Reading substitutions in a minibinder against a Hyphomonas protein

The starting design is a 64-residue minibinder that rests two helices against a RiboL-PSP-HEPN domain-containing protein from Hyphomonas. Every structure and binding outcome here comes from computation rather than experiment.

Target sequence, possibly one domain of the protein: MVPRERIGPALMAVQEGLKLARRELAGSQTDPPRRRWVPVALVSALQAGLVAALSGYESAGEGDVTDPAQPDRFAPIALLLRRARSTKYLNPPELLELPRRVVRDIETVVTARNIVLHGPDRVKIPEVNDAFRSVLQVLQQICLTHPSFPVEGHGVILSLIRDEICALERLLAPTG

Starting binder: SREVRIAFFNMRVFLQMIEETGATSDSPRWKELFGITMKAAAGKVSPEITQAFLDRVEELDRKN

Backbone model:
């Protein structure tokens, strides 16, 4: 698949992951076990967002989004982030800059996803709302505001992504 | 072409959104997203494709 042809499908996957996260987070208010699906959905959305962002450059290639050890799979989030934050693989006009706290928060959410999928009986994630907000901030930056990752011409899906991010931020907001 | 593909993609996403949410043309948000869709399509797709899209939009607006 030509890299730029991935952008639309990847943005659809972002919106679908965010929609799932919103529905499960809202539902967890009356059905707490549903909350375990939020990190699963957010990791999926973040991976898709990074794939879309890394597919938009003129010289973008298939190797920019794949795992070198397993070329038929998308790279793990850590590798995708390293590519987006480095001139080694790409040379964008402006690199993705993330504070160390945000990077750690992403790692926390990935760890939560792995625990949910691997061993569910003791998983509680009540104290990770800040980490969820950090993932949403990264998605907002890479899909909506960052000049180095233009996803030109996809205005409808990007508007829907913004709506889902806003809704999730409201659900995650401190209530006082 | 890339521009044509993007125009079709915007049309498909818009139709999927109104079908899934039940949004109607009464809504300012619907009007905003419709405008984005038509702007992307302008000069990129044939009148026949544009009319087919508009017919489907009208059909969904009646159902919702």

Along the binder's first helix, R2 lies near target R4, R5 pairs with target E5, and I6 leans on target loop residues G153 and H154. Binder F9 sits among target G8, M12, H154 and I157, while binder N10 hydrogen bonds to the target backbone. Farther along, binder V13 meets target V156 and I157, binder M17 touches target L160, and binder E20 pairs with target K19. From the second helix, R29 reaches target S159 and D163, and I36 covers target G155 and V156.

Each round alters the reference, the best design so far. Substitutions are always in the binder, and target residues are marked as such.

Problem 1. How do R5→W and F9→A change affinity for the target?

Solution. They are predicted to lower it greatly. The variant has no reliable pose. Tryptophan cannot keep the salt bridge from R5 to target E5, and alanine lacks the ring that lay against target M12 and I157. Either loss could be responsible.

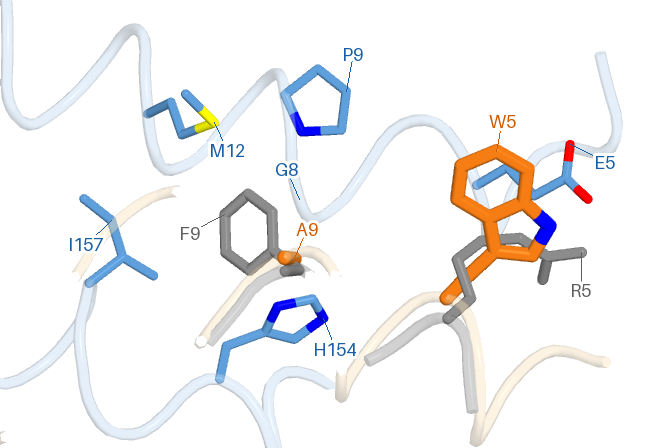
F9→A and R5→W near target E5, M12 and H154, with old side chains gray, new ones orange and target residues blue. In every panel, a dashed line is a polar contact in that particular model; the discussion ignores those that don't recur across predictions.

Problem 2. Is I6→Y with Q16→K a neutral change for binding?

Solution. No, it brings a large predicted benefit. Y6 keeps the contacts with target G153 and H154 and extends to target E152. Where Q16 only grazed target M12, K16 lies against it and forms a salt bridge with target E16, despite the nearby positive charge of target K19. Broader loop coverage and charge pairing may both help. Both substitutions enter the reference.

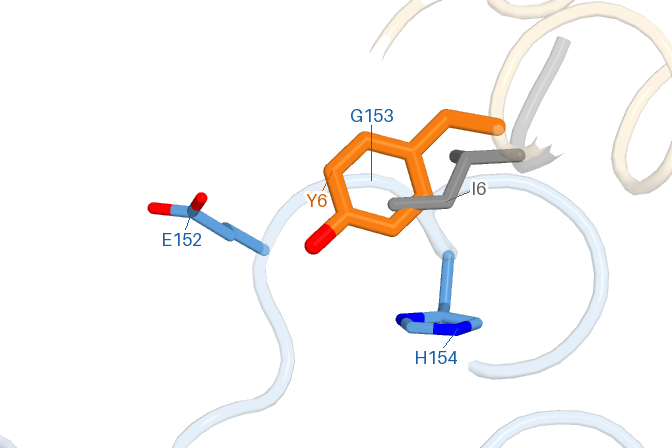
I6→Y beside target E152, G153 and H154.

Problem 3. With N10→R and R29→K, would the complex be more or less stable?

Solution. Much less stable, by prediction. In the reference, N10 hydrogen bonds to the backbone of target G153, G155 and V156, and R29 links target S159 and D163. Arginine may crowd the loop, and lysine may fall short of its partners, but the variant's placement is too uncertain to tell.

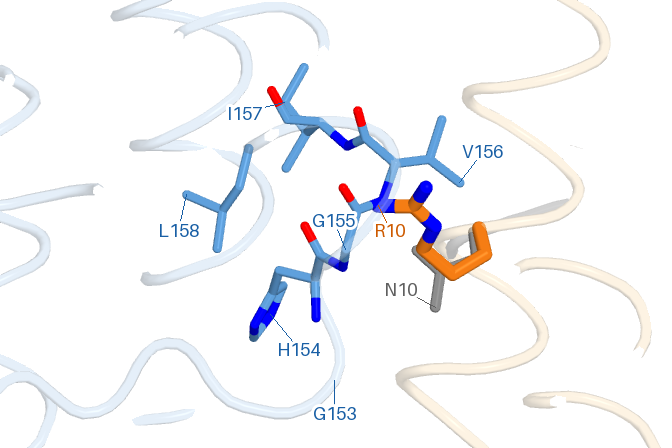
N10→R, overlaid on the reference pose, beside target G153 through L158.

Problem 4. Which word fits binding with F9→L and L33→K: stronger or weaker?

Solution. Weaker, by a wide computed margin. The binder adopts a different pose. Position 9 leaves the site around target M12 for target P92. L33 had brushed target V156, S159 and L160, whereas K33 hydrogen bonds to target T87, L90 and N91. New hydrogen bonds elsewhere need not make up for an abandoned site.

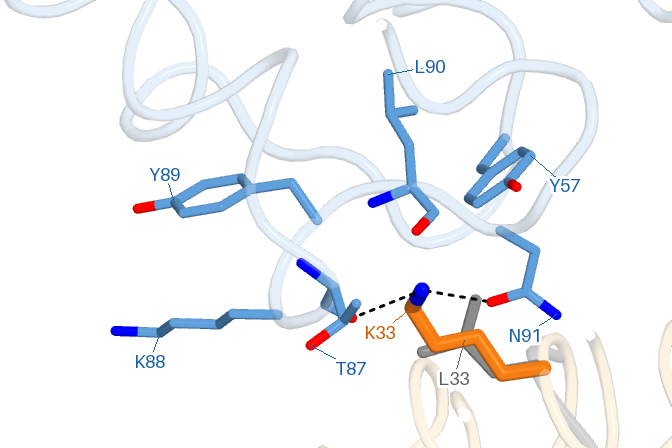
L33→K near target T87, L90 and N91, with the old binder overlaid on the new pose.

Problem 5. Is binding increased, decreased or unchanged by V13→Y and E20→Q?

Solution. Sharply decreased, in the prediction. No dependable pose emerges. Tyrosine may be too bulky where valine met target V156 and I157, and glutamine gives up the charge that paired with target K19.

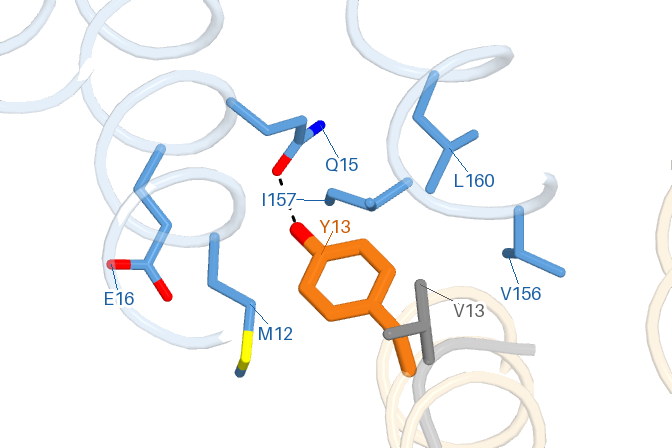
V13→Y among target M12, V156, I157 and L160.

Problem 6. What do Y6→N and F9→S do to affinity?

Solution. They are expected to lower it steeply. N6 retains only target G153 from the stretch that tyrosine covered, and S9 makes no lasting contact. K16 also slips off target M12. Small polar side chains seem unable to replace the broad surfaces of the rings.

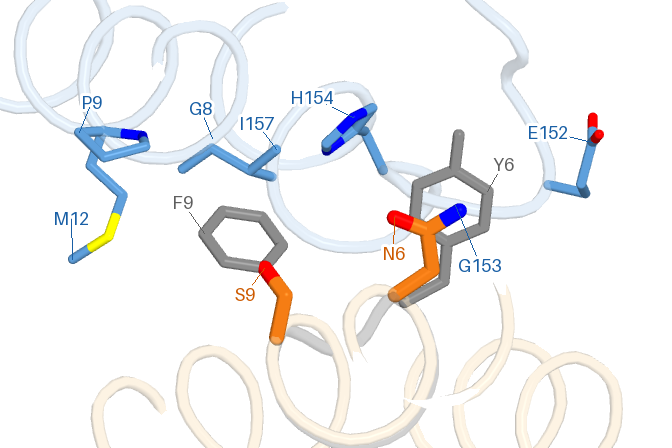
Y6→N and F9→S near target M12, G153, H154 and I157.

Problem 7. Are F9→M and E20→K neutral as far as binding goes?

Solution. No, they are predicted to be very detrimental. The binder cannot be placed with confidence. Flexible methionine may fill the F9 site less well than a flat ring, and lysine puts a positive charge where glutamate paired with the positive target K19.

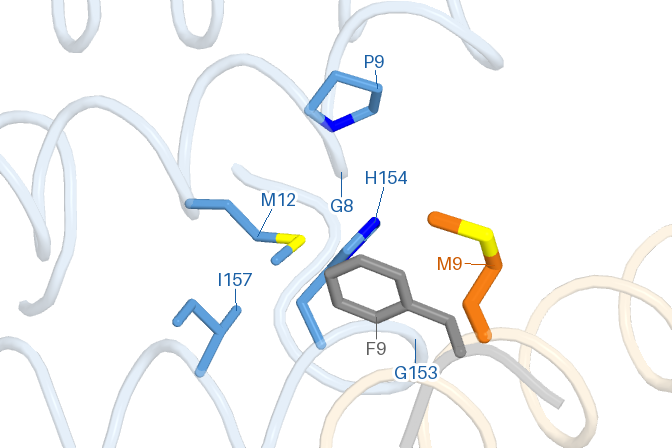
F9→M among target G8, M12, H154 and I157.

Problem 8. Would Y6→F and F9→L make the complex more or less stable?

Solution. Far less stable, as modelled. F6 touches the same loop residues as tyrosine. L9 keeps target G8 and H154 but loses target M12 and I157, and R12 replaces K16 against target M12. This suggests that leucine underfills the site, although the missing tyrosine hydroxyl is not tested separately.

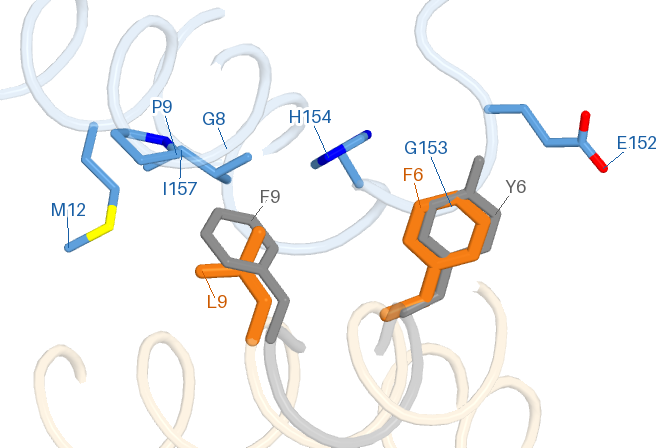
F9→L and Y6→F near target G8, M12, E152 and H154.

Problem 9. Is binding stronger or weaker with N10→E and I18→L?

Solution. Neither; it is predicted to be about equal. E10 hydrogen bonds to the backbone of target H154, G155 and V156, plausibly taking over the role of asparagine, while Y6 loses touch with target H154. Position 18 makes no steady contact before or after. Neither substitution is kept.

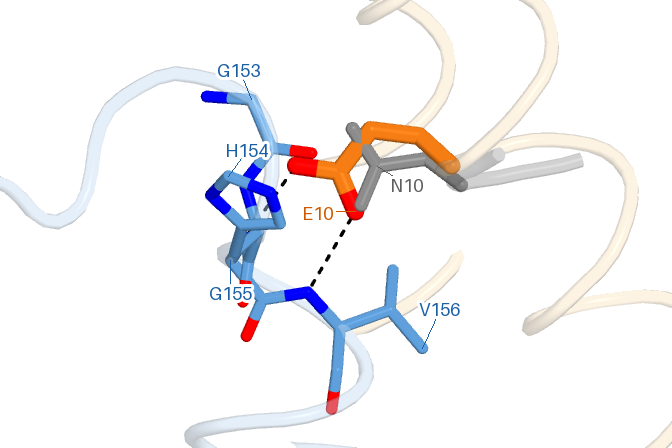
N10→E beside target G153, H154, G155 and V156.

Problem 10. Do F9→M and V13→E leave binding increased, decreased or unchanged?

Solution. Heavily decreased, according to the calculation. No convincing pose is found. Besides the loss of the F9 ring, a charge now replaces the valine that faced nonpolar target V156 and I157. Burying a carboxylate there would probably be costly.

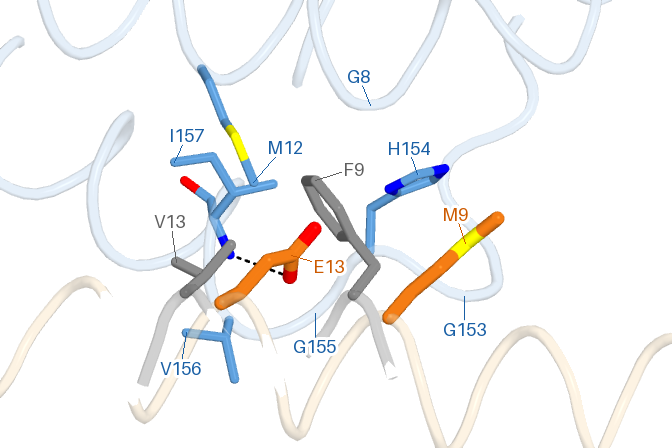
V13→E and F9→M near target M12, H154, V156 and I157.

Problem 11. How does affinity respond to F9→W and N10→W?

Solution. Predicted affinity falls a long way. The pose is unresolved, so crowding is only an inference. Tryptophan may overfill the phenylalanine site, and at position 10 it is unlikely to reproduce asparagine's hydrogen bonds to the target backbone.

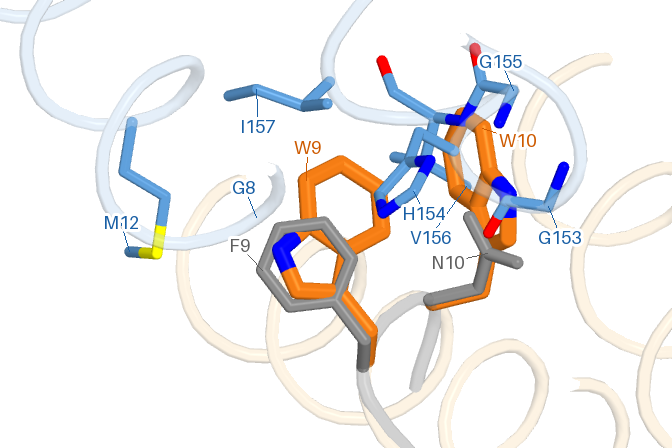
F9→W and N10→W, overlaid on the reference pose, near target M12, H154 and V156.

Problem 12. Is R2→M with K16→R neutral for binding?

Solution. Yes, about neutral in the prediction. M2 sheds the repulsion from target R4, but also a salt bridge that R2 makes with target E152 in the reference. R16 keeps lysine's contacts with target M12 and E16 and adds a hydrogen bond to target Q15, while R5 regains its pairing with target E5. Gains and losses may cancel, and the reference stays.

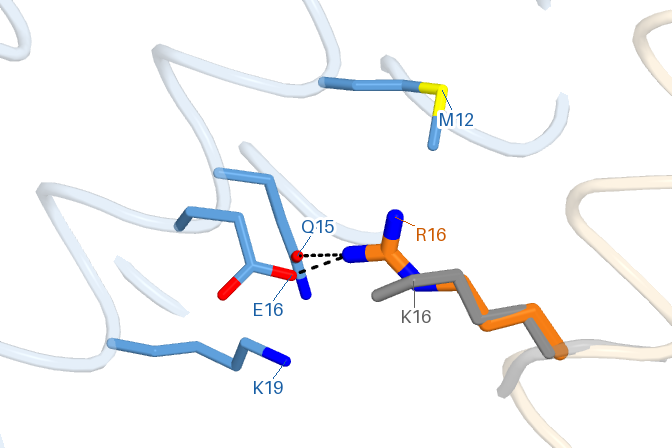
K16→R beside target M12, Q15, E16 and K19.

Problem 13. If N10→H and E20→M went in, would the complex be more or less stable?

Solution. It is expected to be much less stable. The variant finds no trustworthy placement. Histidine's ring may not suit the backbone hydrogen bonds around target G155, and methionine cannot form the salt bridge to target K19.

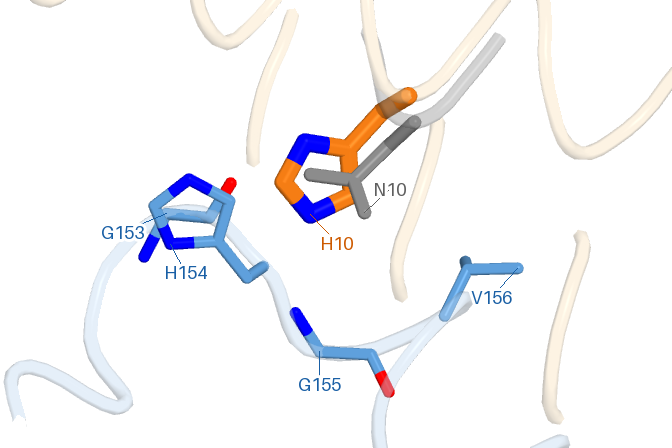
N10→H beside target G153 through V156.

Problem 14. Stronger or weaker: which describes binding with R5→P and E20→I?

Solution. Much weaker, as computed. The pose is uncertain. R5 only skims target E5 in this reference, so proline's tendency to disturb a helix may matter more than that contact. Isoleucine also removes the charge facing target K19.

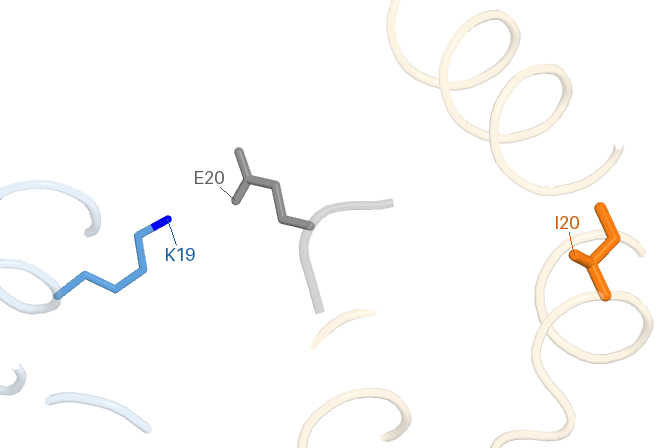
E20→I, overlaid on the reference pose, beside target K19.

Problem 15. How would you classify binding after V13→L and L33→N: increased, decreased or unchanged?

Solution. Greatly decreased, by prediction. There is no firm pose to inspect. Leucine is nonpolar like valine, but its extra length may not fit against target V156 and I157. L33 made only glancing contacts, though this round alone cannot separate the substitutions.

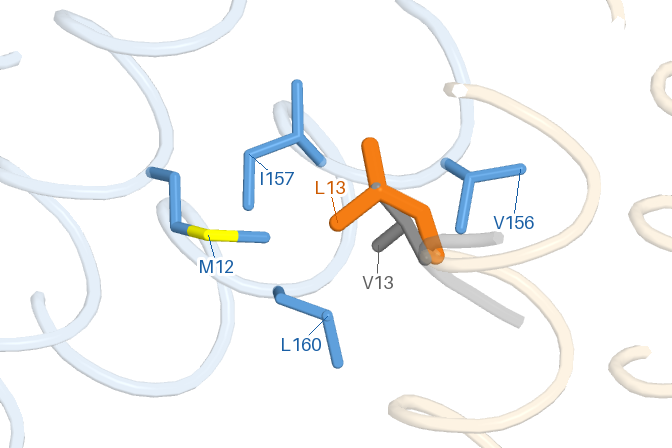
V13→L among target M12, V156, I157 and L160.

Problem 16. How do V13→S and E20→G alter affinity?

Solution. They lower computed affinity considerably. S13 still touches target V156 but loses target I157, and G20 loses the salt bridge to target K19. Glycine may also loosen the helix. New contacts from R5 to target E5 and from R12 to target M12 do not compensate.

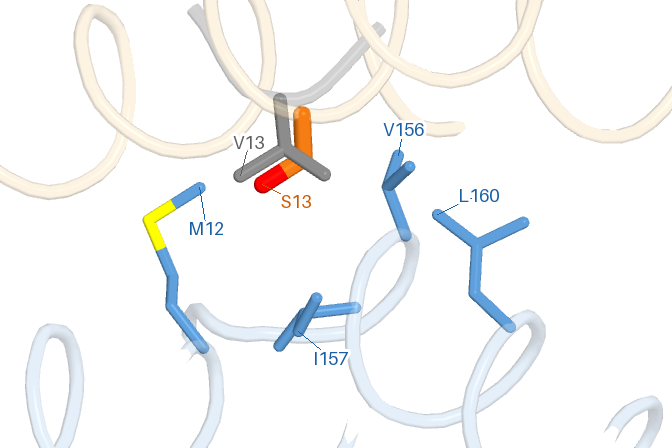
V13→S near target M12, V156, I157 and L160.

Problem 17. Are M17→Y and L33→N a neutral pair for binding?

Solution. No, they are predicted to be beneficial. Y17 rests on target L160, as methionine did. N33 replaces a marginal contact with a hydrogen bond to target S159, and R29 gains one to the same serine. A polar partner may suit that spot, though tyrosine could also contribute. Both substitutions join the reference. Since N33 is tolerated here, V13→L becomes the likelier cause of the loss in round 15.

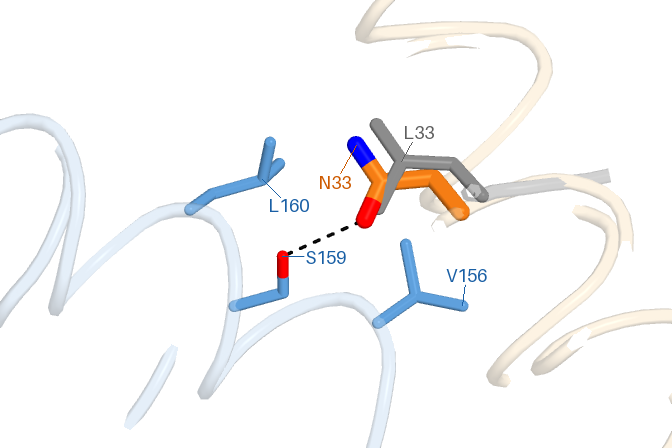
L33→N beside target V156, S159 and L160.

Problem 18. Would the complex be more or less stable with V13→K and R29→M?

Solution. Far less stable, in the model. No clear pose results. Lysine brings length and charge to the nonpolar patch at target V156 and I157. Methionine cannot reproduce arginine's hydrogen bonds to target S159 or its salt bridge to target D163. Both changes could hurt.

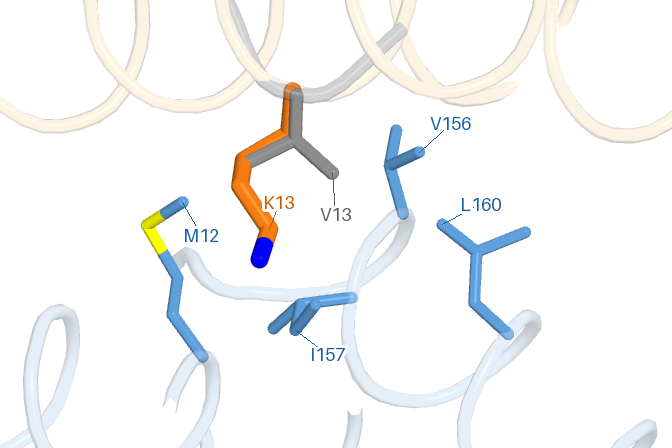
V13→K, overlaid on the reference pose, near target V156, I157 and L160.

Problem 19. Does the variant with R5→W and Y6→T bind more strongly or more weakly?

Solution. Much more weakly, by prediction. W5 trades the salt bridge with target E5 for faint contact with target E5, G8 and H154. T6 holds target G153 but no longer reaches target E152 or H154. Lost charge pairing and reduced loop coverage are both plausible causes.

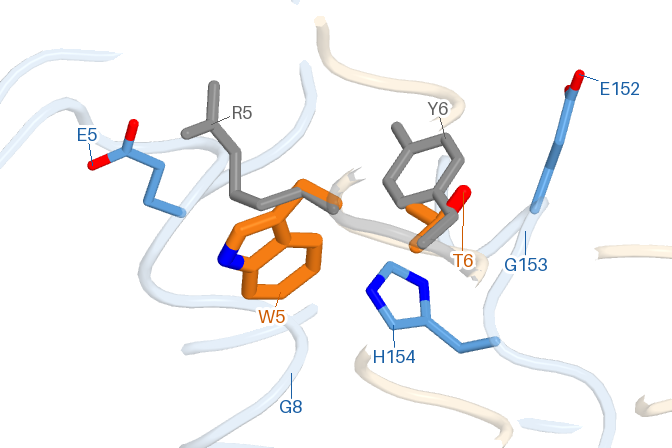
Y6→T and R5→W near target E5, G8, E152, G153 and H154.

The best design overall is the reference from round 17, carrying I6→Y, Q16→K, M17→Y and L33→N. It ranks far above the start, and its interface is predicted with confidence.

Final binder: SREVRYAFFNMRVFLKYIEETGATSDSPRWKENFGITMKAAAGKVSPEITQAFLDRVEELDRKN

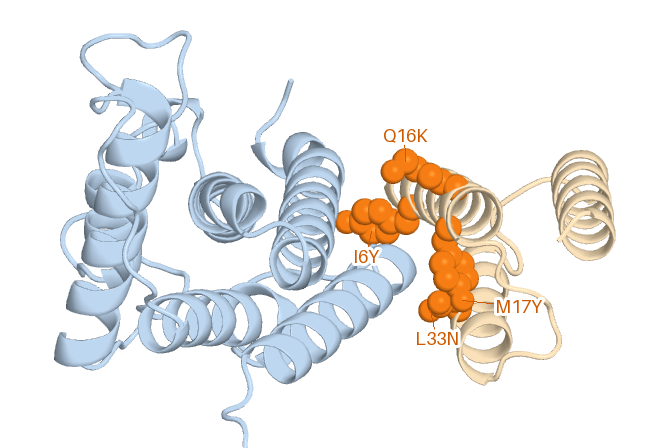
The whole final complex, with the target pale blue, the binder pale orange and side chains that differ from the start as orange spheres.

Because substitutions came in pairs, preferences at single positions remain inferences. At the center, the predictions favor phenylalanine at binder position 9, spanning target G8, M12, H154 and I157, and compact, nonpolar valine at 13, against target V156 and I157. Every variant that replaces either fares far worse. Along the target loop, they favor an aromatic ring at 6 and a side chain at 10 that hydrogen bonds to the backbone, either asparagine or apparently glutamate.

Around that center, the predictions favor lysine or arginine at 16 for target E16, glutamate at 20 for target K19, and arginines at 5 and 29 for target E5 and D163. Tyrosine at 17 together with asparagine at 33 suits target L160 and S159. They disfavor added bulk or polarity at 13, rings or arginine at 10, small polar residues at 6, lost salt bridges at 20 and 29, and proline or glycine within the first helix.